The starting design is a small binder of 66 residues, built mostly from helices joined by loops, and the modelling finds no placement for it on the target that can be trusted. Its contacts are therefore unknown at the outset, and a reader has only side-chain chemistry to reason from. The target is the integrase zinc-binding domain-containing protein from Austropuccinia psidii MF-1, the fungus that causes myrtle rust. The sequence shown may be one domain of it.

Target sequence: MDKDFHILFQLLIKDCKDPSLSSKLDETCKNPYDEGRFHPLDGILYHRTKHTCVIALTDRALINTTLHEFHDSFAAGHLSEERTLERVKTCSWWPNWKKYVAEYCQNL

Starting binder sequence: MNEKMVIILVRDIMKRNGYYPSDYKEGLRSRMKSPKKRKELVSVLEKNYSESTTKQLIRILKRIYQ

Predicted complex (target, then binder):
């Protein structure tokens, strides 16, 4: 994940023209990259789908804060994985985010 | 992550680092306008996030509160 974001920043923000660089991306980043889903703006990397354009979370600590907010903001200690998935989907993106949500919910 | 989400996350991390409702009542707008309060905000973000993430968050907040 961190290696992939370094490559994406070089390709999209630093405008590095090394043609072999994109081939080094893990599948979870290469497929979105090839599909043109990443969009840089003012040094910030966004992930666009047909319905959303959201910030790509490139920092594990920020991902953890996001999960904490969405899971704990549901209170009562009985948050479903499905409800957390829905909230993450509408406001952020990172590689394998569904897996991260599942793991977060299981560890609680 | 839209602009509302950035505000929520930054408020949460400030609260968790001891910047309680009386400071929070000033809001992020006031903190971004005051060089001293902005320095405080940056310090909290740097303790919790990478330098590049902190720069991204501040850039977004600057856009919101120009």
């Amino acid at each position: 994940m961190d290696k992939d974001f370094h490559i994406l920043f070089q390709l999209l923000i630093k405008d590095c023209k090394d043609p072999s660089l994109s081939s080094k991306l893990d599948e979870t980043c290469k497929n979105p990259y090839d599909e043109g889903r990443f969009h840089p703006l003012d040094g910030i990397l966004y992930h666009r789908t047909k319905h959303t354009c959201v910030i790509a979370l490139t920092d594990r600590a920020l991902i953890n804060t996001t999960l904490h907010e969405f899971h704990d903001s549901f209170a009562a200690g009985h948050l479903s994985e499905e409800r957390t998935l829905e909230r993450v989907k509408t406001c952020s993106w990172w590689p394998n985010w569904k897996k991260y949500v599942a793991e977060y919910c299981q560890n609680l | 992550m839209n602009e509302k989400m950035v505000i929520i996350l930054v408020r949460d991390i400030m609260k968790r680092n001891g910047y309680y409702p009386s400071d929070y009542k000033e809001g992020l707008r006031s903190r971004m306008k005051s060089p001293k309060k902005r320095k405080e905000l940056v310090s909290v973000l740097e303790k919790n996030y990478s330098e590049s993430t902190t720069k991204q968050l501040i850039r977004i907040l600057k856009r919101i509160y120009q």

Structures and binding outcomes alike are computed here, not measured, so each one is a prediction. Each candidate below carries one or more edits and is compared with the parent sequence, meaning the best design so far. If a candidate is predicted to improve on it, that candidate becomes the new parent sequence. Try to guess each answer before reading it.

### Candidate 1: positions 16, 49 and 50

Q: Three edits go into the binder together: Arg16 to Lys in helix 1, and Tyr49 to Trp and Ser50 to His in the loop before helix 4. What do they do to affinity for the target?

A: They are predicted to lower it, so the parent sequence stays. Arg16 to Lys keeps a positive charge, Tyr49 to Trp swaps one aromatic ring for a larger one, and Ser50 to His replaces a small polar group with a bulkier ring. Neither the old side chains nor the new ones have a dependable position against the target, so the contacts can't explain the drop or say which edit matters.

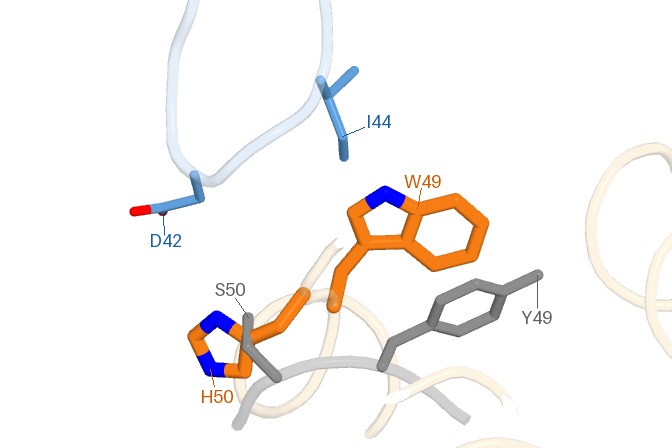
Close-up of Tyr49 to Trp and Ser50 to His, with the old side chains gray, the new ones orange and the target's Asp42 and Ile44 blue; the old binder is laid onto the new pose. Each close-up shows one of several predicted models, with close polar atoms joined by dashes; the text counts only contacts that most of the models share.

### Candidate 2: positions 4 and 12

Q: Both edits are in the binder's helix 1, and both reverse a charge: Lys4 to Glu and Asp12 to Arg. What do they do to the interaction with the target?

A: Nothing notable; the interaction is predicted to hold, and the parent sequence stays. One edit turns positive to negative and the other negative to positive, so the binder's net charge doesn't change. That may be part of why the two come out level, but with no reliable pose before or after, it is only a guess. Nor can the pair show whether one edit helps while the other hurts.

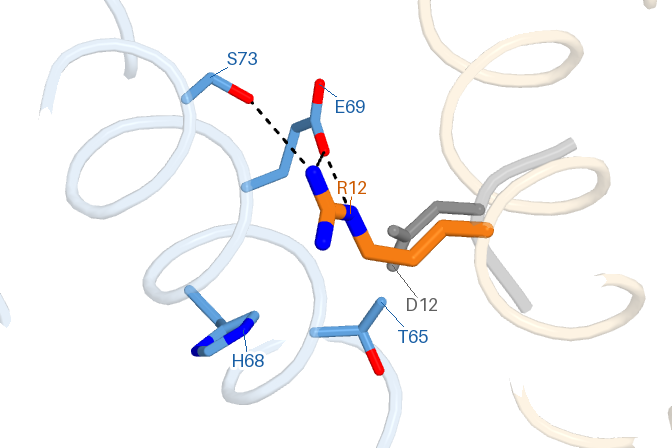
Close-up of Asp12 to Arg, with the target's Thr65, His68, Glu69 and Ser73.

### Candidate 3: positions 16, 49 and 56

Q: The binder takes Arg16 to Gly in helix 1, Tyr49 to Arg in the loop, and Gln56 to Leu in helix 4. How does predicted affinity change?

A: Predicted affinity falls, and the parent sequence is kept. Arg16 to Gly removes a whole charged side chain, Tyr49 to Arg trades an aromatic ring for a positive charge, and Gln56 to Leu swaps a polar group for a greasy one. Each is a sharp change of character, yet the modelling can't place any of these residues with confidence. The cause stays open, and the blame can't be divided among the three.

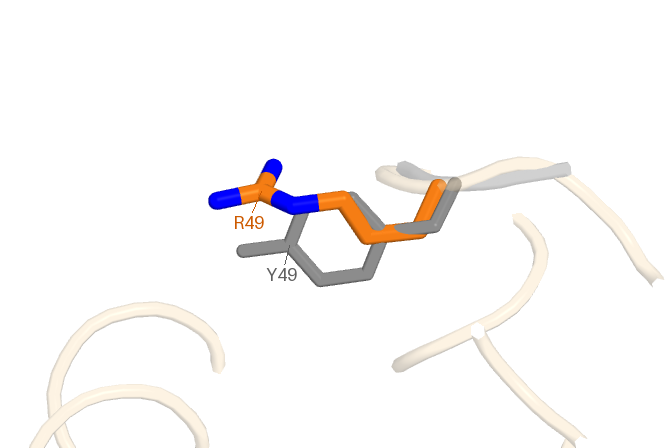
Close-up of Tyr49 to Arg, with the old binder laid onto the new pose and no target residue close enough to be drawn.

### Candidate 4: positions 48 and 63

Q: Asn48 to Ser falls at the end of the binder's helix 3, and Arg63 to Ala near the end of helix 4. Is this candidate worth synthesizing if the goal is a higher predicted affinity?

A: No, it is predicted to bind less well than the parent sequence, which stays in place. Asn48 to Ser is a modest edit that keeps a polar group but shortens it. Arg63 to Ala is more drastic, since it removes both the length and the positive charge. The loss of Arg63 may matter more for that reason, though no trustworthy contact confirms it and the two edits are never separated.

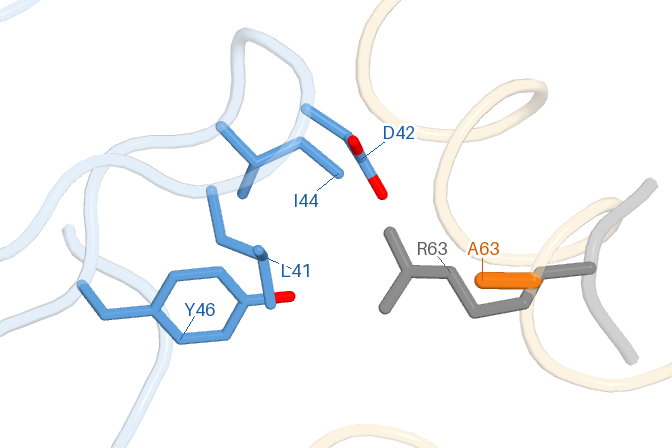
Close-up of Arg63 to Ala, with the target's Leu41, Asp42, Ile44 and Tyr46.

### Candidate 5: positions 1, 49 and 59

Q: The edits are Met1 to His at the binder's start, Tyr49 to His in the loop, and Arg59 to Lys in helix 4. How does the candidate stack up against the parent sequence on binding?

A: Behind it, by prediction, so nothing is carried forward. Met1 to His gives up a flexible, greasy side chain for a polar ring. Tyr49 to His keeps an aromatic ring but makes it smaller and more polar. Arg59 to Lys preserves the charge. Again the modelled placement is too uncertain to tie any of these changes to a target residue, and the fall belongs to the set as a whole.

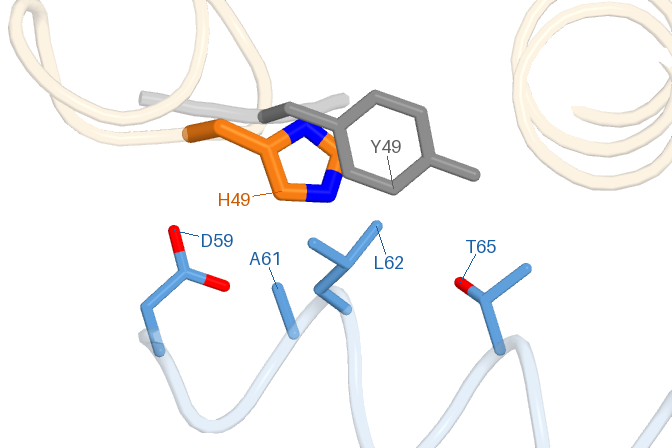
Close-up of Tyr49 to His, with the target's Asp59, Ala61, Leu62 and Thr65.

### Candidate 6: positions 1 and 48

Q: Met1 to Glu puts a negative charge at the binder's first residue, and Asn48 to Phe puts a large aromatic ring at the end of helix 3. What do the two edits do to affinity for the target?

A: The prediction is that they lower it, and the parent sequence stands. Both edits overturn the character of their position: greasy becomes charged at one, and small and polar becomes large and greasy at the other. Which of them costs more can't be read from the models, because neither residue has a settled partner on the target.

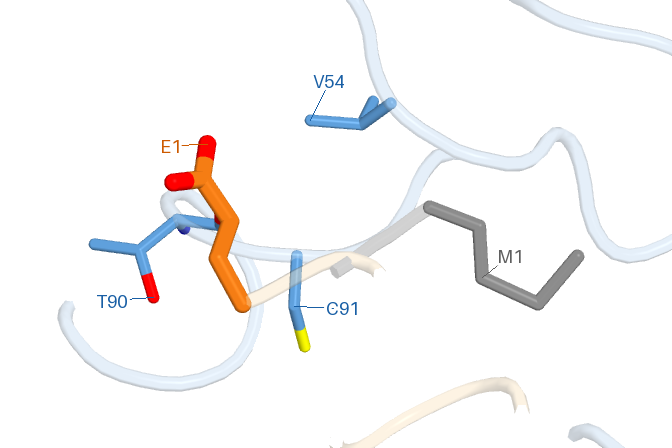
Close-up of Met1 to Glu, with the target's Val54, Thr90 and Cys91 and the old binder laid onto the new pose.

### Candidate 7: positions 8, 9 and 12

Q: Three edits cluster in the binder's helix 1: Ile8 to Phe, Leu9 to Arg and Asp12 to Thr. What do they do to the interaction with the target?

A: They are predicted to loosen it, and the parent sequence is retained. Ile8 to Phe stays greasy but grows. Leu9 to Arg puts a charge where there was a hydrophobic side chain, and Asp12 to Thr removes a charge. The switch at position 9 is the most severe in chemical terms, so it is a reasonable suspect, but no more than that while the contacts are unknown.

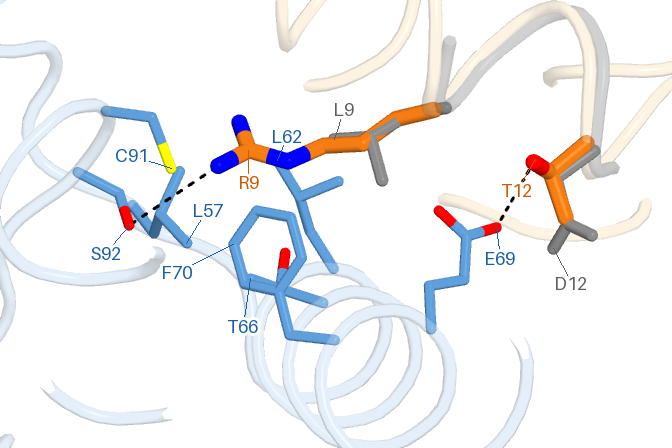
Close-up of Leu9 to Arg and Asp12 to Thr, with target residues including Leu62, Thr66, Glu69 and Phe70.

### Candidate 8: positions 8, 59 and 63

Q: Ile8 to Lys is in the binder's helix 1, while Arg59 to Trp and Arg63 to Val are in helix 4. How does predicted affinity change?

A: Predicted affinity falls, leaving the parent sequence as it was. The edits exchange chemistry in both directions: a greasy side chain in helix 1 becomes positive, and two positive side chains in helix 4 become uncharged. The result may reflect lost charge in helix 4, a misplaced charge in helix 1, or both. The modelled poses are too unsure to choose.

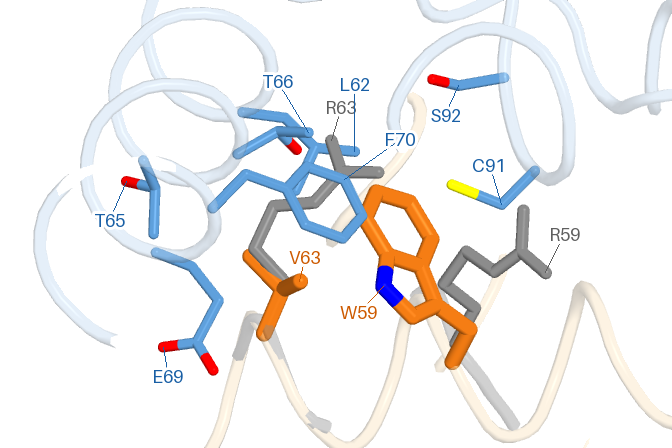
Close-up of Arg59 to Trp and Arg63 to Val, with target residues including Leu62, Thr65, Glu69 and Phe70 and the old binder laid onto the new pose.

### Candidate 9: positions 9, 48 and 50

Q: The binder receives Leu9 to Thr in helix 1, Asn48 to Leu in helix 3, and Ser50 to Gly in the loop. Is it worth synthesizing if the goal is a higher predicted affinity?

A: No, it is predicted to bind less well, and the parent sequence continues. Leu9 to Thr shortens the side chain and adds a polar group, Asn48 to Leu does roughly the opposite, and Ser50 to Gly removes the side chain altogether. A smaller, more polar residue at position 9 offers less greasy surface, which may contribute. No firm contact is available to test that idea.

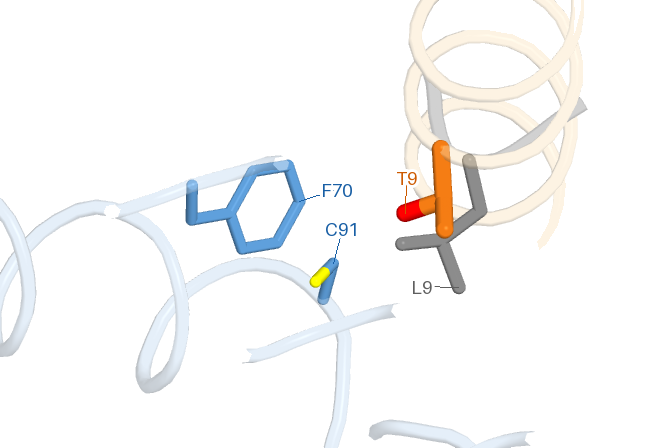
Close-up of Leu9 to Thr, with the target's Phe70 and Cys91 and the old binder laid onto the new pose.

### Candidate 10: position 3

Q: A single edit this time: Glu3 to Trp, at the beginning of the binder's helix 1. How does the candidate stack up against the parent sequence on binding?

A: Roughly level, by prediction, so the edit isn't carried forward. A negative charge gives way to the largest aromatic side chain there is, and the forecast hardly moves. Since this edit stands alone, the neutral result belongs to it, at least in this version of the binder. Why so large a change has so little effect is unexplained, as the models don't fix what either side chain meets.

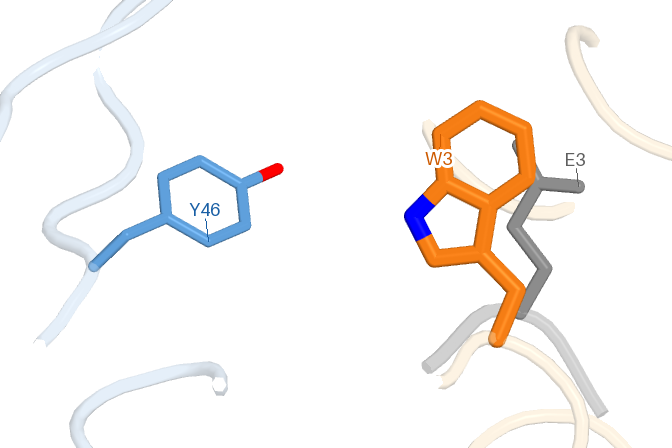
Close-up of Glu3 to Trp, with the target's Tyr46.

### Candidate 11: position 57

Q: Another lone edit: Leu57 to Ile, in the binder's helix 4. What does it do to affinity for the target?

A: It is predicted to lower it, and Leu57 stays. The two side chains have the same atoms and the same greasy character, and differ only in where they branch. The drop belongs to this edit alone, which suggests that shape matters at position 57. Whether it matters through the target or through the binder's own packing can't be told without a dependable pose.

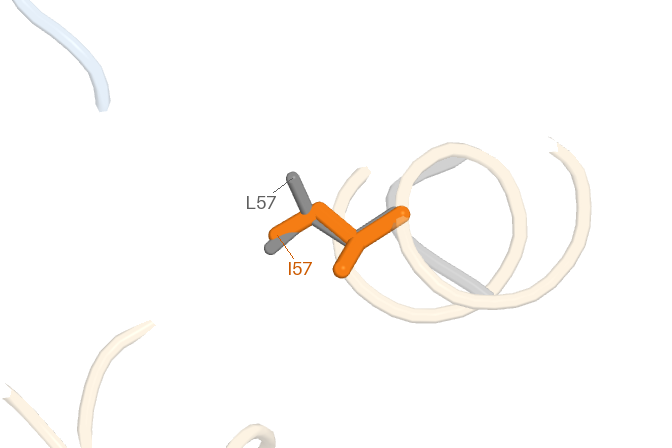
Close-up of Leu57 to Ile, with the old binder laid onto the new pose and no target residue close enough to be drawn.

### Candidate 12: positions 9, 43 and 56

Q: Leu9 to Ile is in the binder's helix 1, Ser43 to Ala in helix 3, and Gln56 to Arg in helix 4. What do they do to the interaction with the target?

A: The prediction is that they loosen it, so the parent sequence remains. Leu9 to Ile is a mild change of shape, and Ser43 to Ala drops a small polar group. Gln56 to Arg is the largest step, adding length and a positive charge. That doesn't make it the cause: the edits arrive together, and the modelling gives no contacts that would single one out.

### Candidate 13: positions 48, 53 and 56

Q: The edits are Asn48 to Gln in the binder's helix 3, with Thr53 to Ile and Gln56 to Tyr in helix 4. How does predicted affinity change?

A: Predicted affinity falls, and none of the three is kept. Asn48 to Gln only lengthens a polar side chain. Thr53 to Ile gives up a hydroxyl for a greasier surface, and Gln56 to Tyr brings in an aromatic ring that still carries a polar group. The outcome judges the combination, not any one member, and the uncertain pose leaves it unexplained.

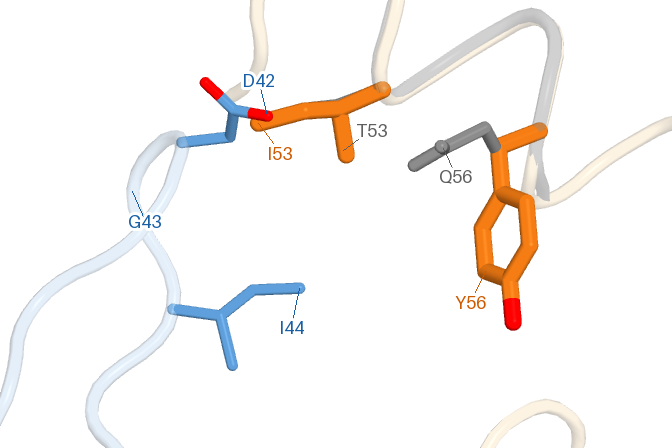
Close-up of Thr53 to Ile and Gln56 to Tyr, with the target's Asp42, Gly43 and Ile44 and the old binder laid onto the new pose.

### Candidate 14: positions 9 and 12

Q: Two edits in the binder's helix 1, each seen before in other company: Leu9 to Ile and Asp12 to Arg. Is the candidate worth synthesizing if the goal is a higher predicted affinity?

A: Yes, likely worth it: it is predicted to bind better, and it becomes the new parent sequence. The residues now have modelled positions that can be described. Ile9 rests against the target's Leu62, Thr65 and Thr66. Arg12 forms a hydrogen bond to the target's His68 and a salt bridge with its Glu69. The positive charge probably suits the negative Glu69 far better than Asp12 could. Still, each edit failed to help in its earlier set, so the gain belongs to the pair.

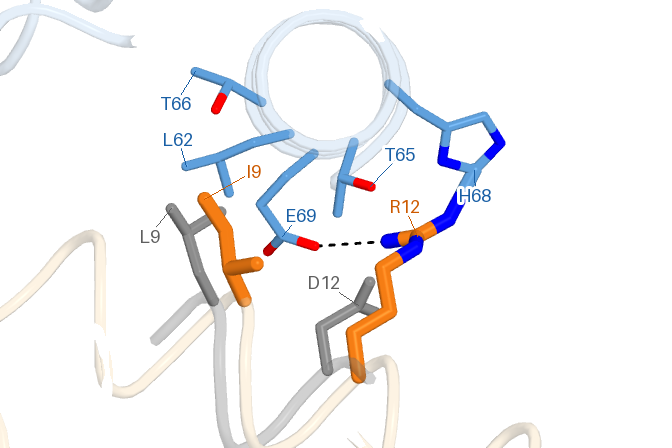
Close-up of Leu9 to Ile and Asp12 to Arg, with the target's Leu62, Thr65, Thr66, His68 and Glu69.

### Candidate 15: positions 4, 9 and 12

Q: Starting from the new parent sequence, helix 1 of the binder takes Lys4 to Ile, Ile9 to Met and Arg12 to Glu. How does the candidate stack up against the parent sequence on binding?

A: Behind it, by prediction, so Lys4, Ile9 and Arg12 all stay. In the parent sequence Lys4 has no lasting contact with the target, Ile9 lies on the target's Leu62, Thr65 and Thr66, and Arg12 pairs with its His68 and Glu69. With the edits, the placement is no longer reliable. A likely reason is that Glu12 would bring a negative charge towards the target's negative Glu69. The other two edits can't be cleared or blamed.

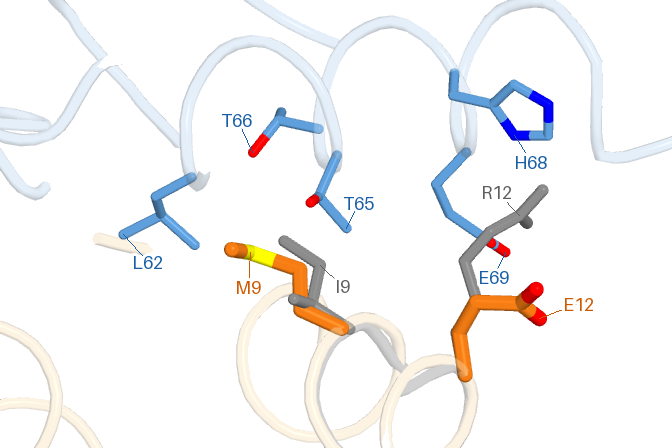
Close-up of Arg12 to Glu and Ile9 to Met, with target residues including Leu62, Thr65, His68 and Glu69 and the variant laid onto the earlier design's pose.

### Candidate 16: positions 9, 52 and 56

Q: The binder takes Ile9 to Met in helix 1, with Ser52 to Glu and Gln56 to Tyr in helix 4. What do they do to affinity for the target?

A: They are predicted to raise it, and all three are carried forward. Met9 keeps the target's Leu62 and Thr65 but lets go of Thr66. Ser52 had no steady partner, whereas Glu52 hydrogen-bonds to the target's His6. Gln56 touched only the target's Ile44; Tyr56 covers Phe9, Ile44 and Thr58 and hydrogen-bonds to the backbone of Leu45 and Ala56. Elsewhere, Ser50 loses its hydrogen bonds to the target's Asp59, while Leu57 gains Leu62 and Arg59 gains Gly43. Tyr56 probably helps by being both aromatic and polar, but the three edits share the credit.

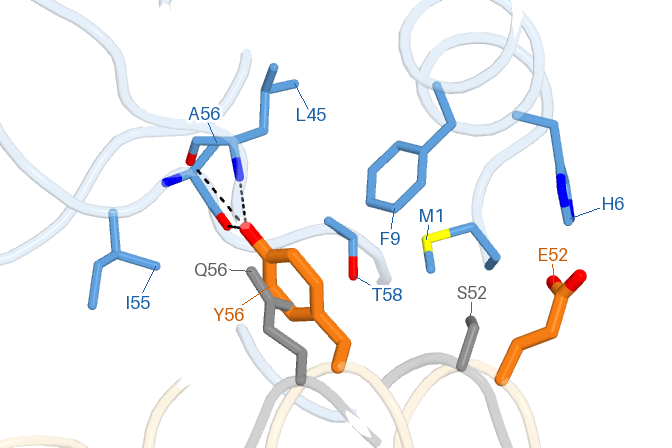
Close-up of Gln56 to Tyr and Ser52 to Glu, with target residues including His6, Phe9, Leu45, Ala56 and Thr58.

### Candidate 17: position 49

Q: One edit, in the loop before helix 4: Tyr49 to Phe, which removes a hydroxyl and keeps the ring. What does it do to the interaction with the target?

A: It is predicted to tighten it, and Phe49 joins the parent sequence. Tyr49 lay on the target's Ala61 and Leu62 and hydrogen-bonded to Thr65. Phe49 gives up that bond but packs against all three residues. The greasier ring presumably suits Ala61 and Leu62. In the same model, the binder's Arg16 gains a salt bridge with the target's Glu69, which Met9 and Arg12 now also pack against, while Ile8 moves off it. Because the edit is alone, the predicted gain is its own.

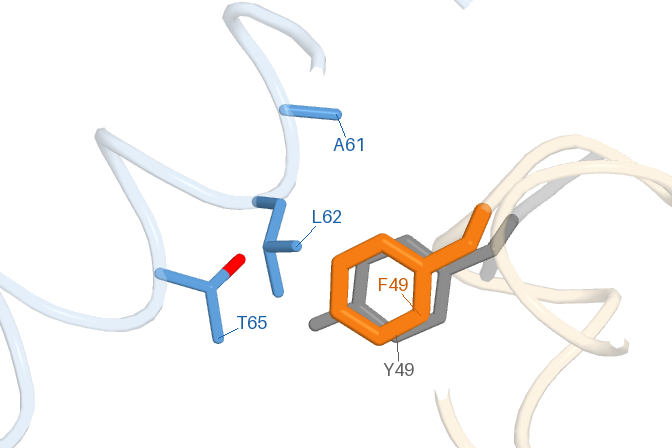
Close-up of Tyr49 to Phe, with the target's Ala61, Leu62 and Thr65.

### Candidate 18: positions 16, 56 and 59

Q: Arg16 to Gln is in the binder's helix 1, and Tyr56 to Val and Arg59 to Pro are in helix 4. How does predicted affinity change?

A: Predicted affinity falls by a large margin, and the parent sequence keeps all three residues. Arg16 had a salt bridge with the target's Glu69. Tyr56 lay among Phe9, Ile44, Ile55, Thr58 and Leu62, with hydrogen bonds to the backbone of Leu45 and Ala56. Arg59 sat on Gly43 and hydrogen-bonded to its backbone. After the edits no pose can be relied on. The likely reason is that the replacements carry neither the charges nor the aromatic ring behind those contacts, though the share of each edit is unknown.

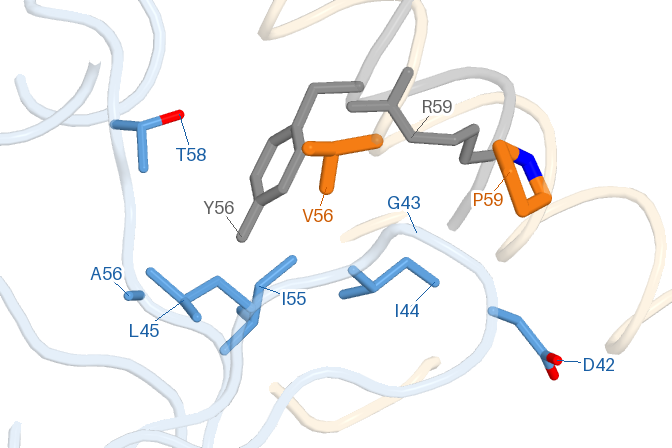
Close-up of Tyr56 to Val and Arg59 to Pro, with target residues including Gly43, Ile44, Leu45, Ala56 and Thr58.

### Candidate 19: positions 3, 4 and 13

Q: Three edits along the binder's helix 1: Glu3 to Trp, Lys4 to Glu and Ile13 to Leu. Is the candidate worth synthesizing if the goal is a higher predicted affinity?

A: Yes, likely worth it: the predicted gain is large, and all three edits are kept. Glu3 hydrogen-bonded to the target's Tyr46; Trp3 packs against Tyr46 and Ile55 instead. Lys4 had no steady partner, while Glu4 lies on the target's Phe70 and forms a salt bridge with Arg87. Ile13 only grazed Thr65, and Leu13 sits firmly on it. The binder's Met1 also gains Tyr46, Cys53 and Val54, as Asn2 gives up its contacts with the last two and Met9 leaves Leu62. The opposite charges of Glu4 and Arg87 are a plausible source of help, but the edits aren't separated.

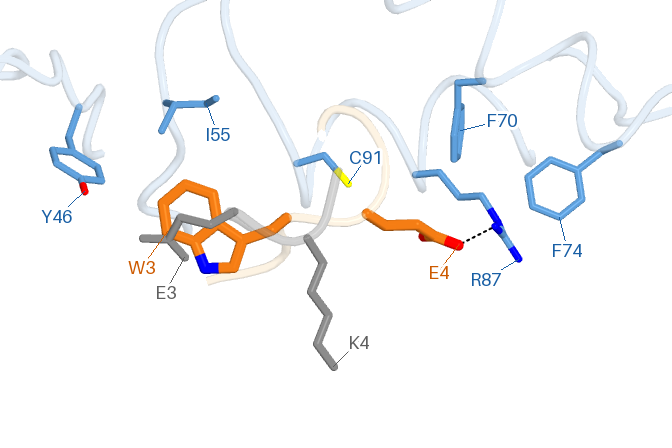
Close-up of Glu3 to Trp and Lys4 to Glu, with target residues including Tyr46, Ile55, Phe70 and Arg87.

### The design that comes out ahead

Candidate 19 is the best of the series, predicted to bind far better than the starting design, and its modelled interface is a confident one.

Final binder sequence: MNWEMVIIMVRRLMKRNGYYPSDYKEGLRSRMKSPKKRKELVSVLEKNFSEETTKYLIRILKRIYQ

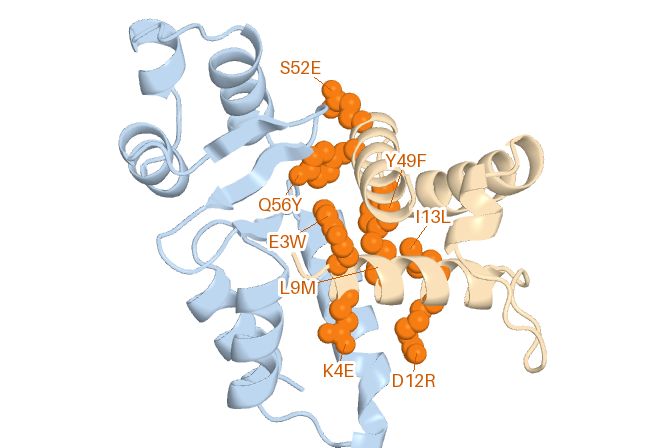
The whole final complex, with the target pale blue, the binder pale orange, and the side chains that differ from the start shown as orange spheres.

### What this target wants from a binder

The predictions favor two helices, 1 and 4, sharing the work with the loop residue at position 49.

In helix 1, charge is best matched to the target. Arg12 faces the target's Glu69 and Asp72, and Arg16 faces Glu69, so both positions favor a positive side chain. Every set that put Glu or Thr at 12, or Lys, Gly or Gln at 16, is predicted to do worse, though always alongside other edits. Position 4 favors a negative residue, because the target's Arg87 is there to meet it. That benefit appears only in the last set; an earlier set with Glu4 came out level.

Greasy side chains fill the rest of that helix. Ile8 lies on the target's Phe70 and Phe74, and Met5 on Thr66, Phe70, Val88 and Cys91, though position 5 was never edited. Position 9 favors a mid-sized hydrophobic residue; Ile and Met each appear in better and worse sets, so the choice between them is open, while Arg and Thr appear only in worse ones. Trp3 makes good contacts in the final model, but alone in the starting design it made no predicted difference.

At position 49, a plain aromatic ring is the best-supported choice, since Tyr to Phe was tested alone. Trp, Arg and His there came only in sets predicted to be worse.

In helix 4, Tyr56 brings a ring to the target's Phe9 and Ile44 and a polar group to nearby backbone. It is favored in the final setting, though an earlier set containing it did worse. Leu57 should stay, as even Ile in its place lowers predicted affinity. Arg59 and Arg63 both reach Ile44, and every set that replaced either one is predicted to do worse. Glu52 offers a partner for His6, with its own share of the gain unproven.

What to avoid, then, is a negative charge at 12, the loss of charge at 16 or 59, and the loss of the ring at 56. Position 48 is a caution of a different kind: every set that edited Asn48 is predicted to do worse, yet it makes no listed contact in the final model, so the reason is unknown.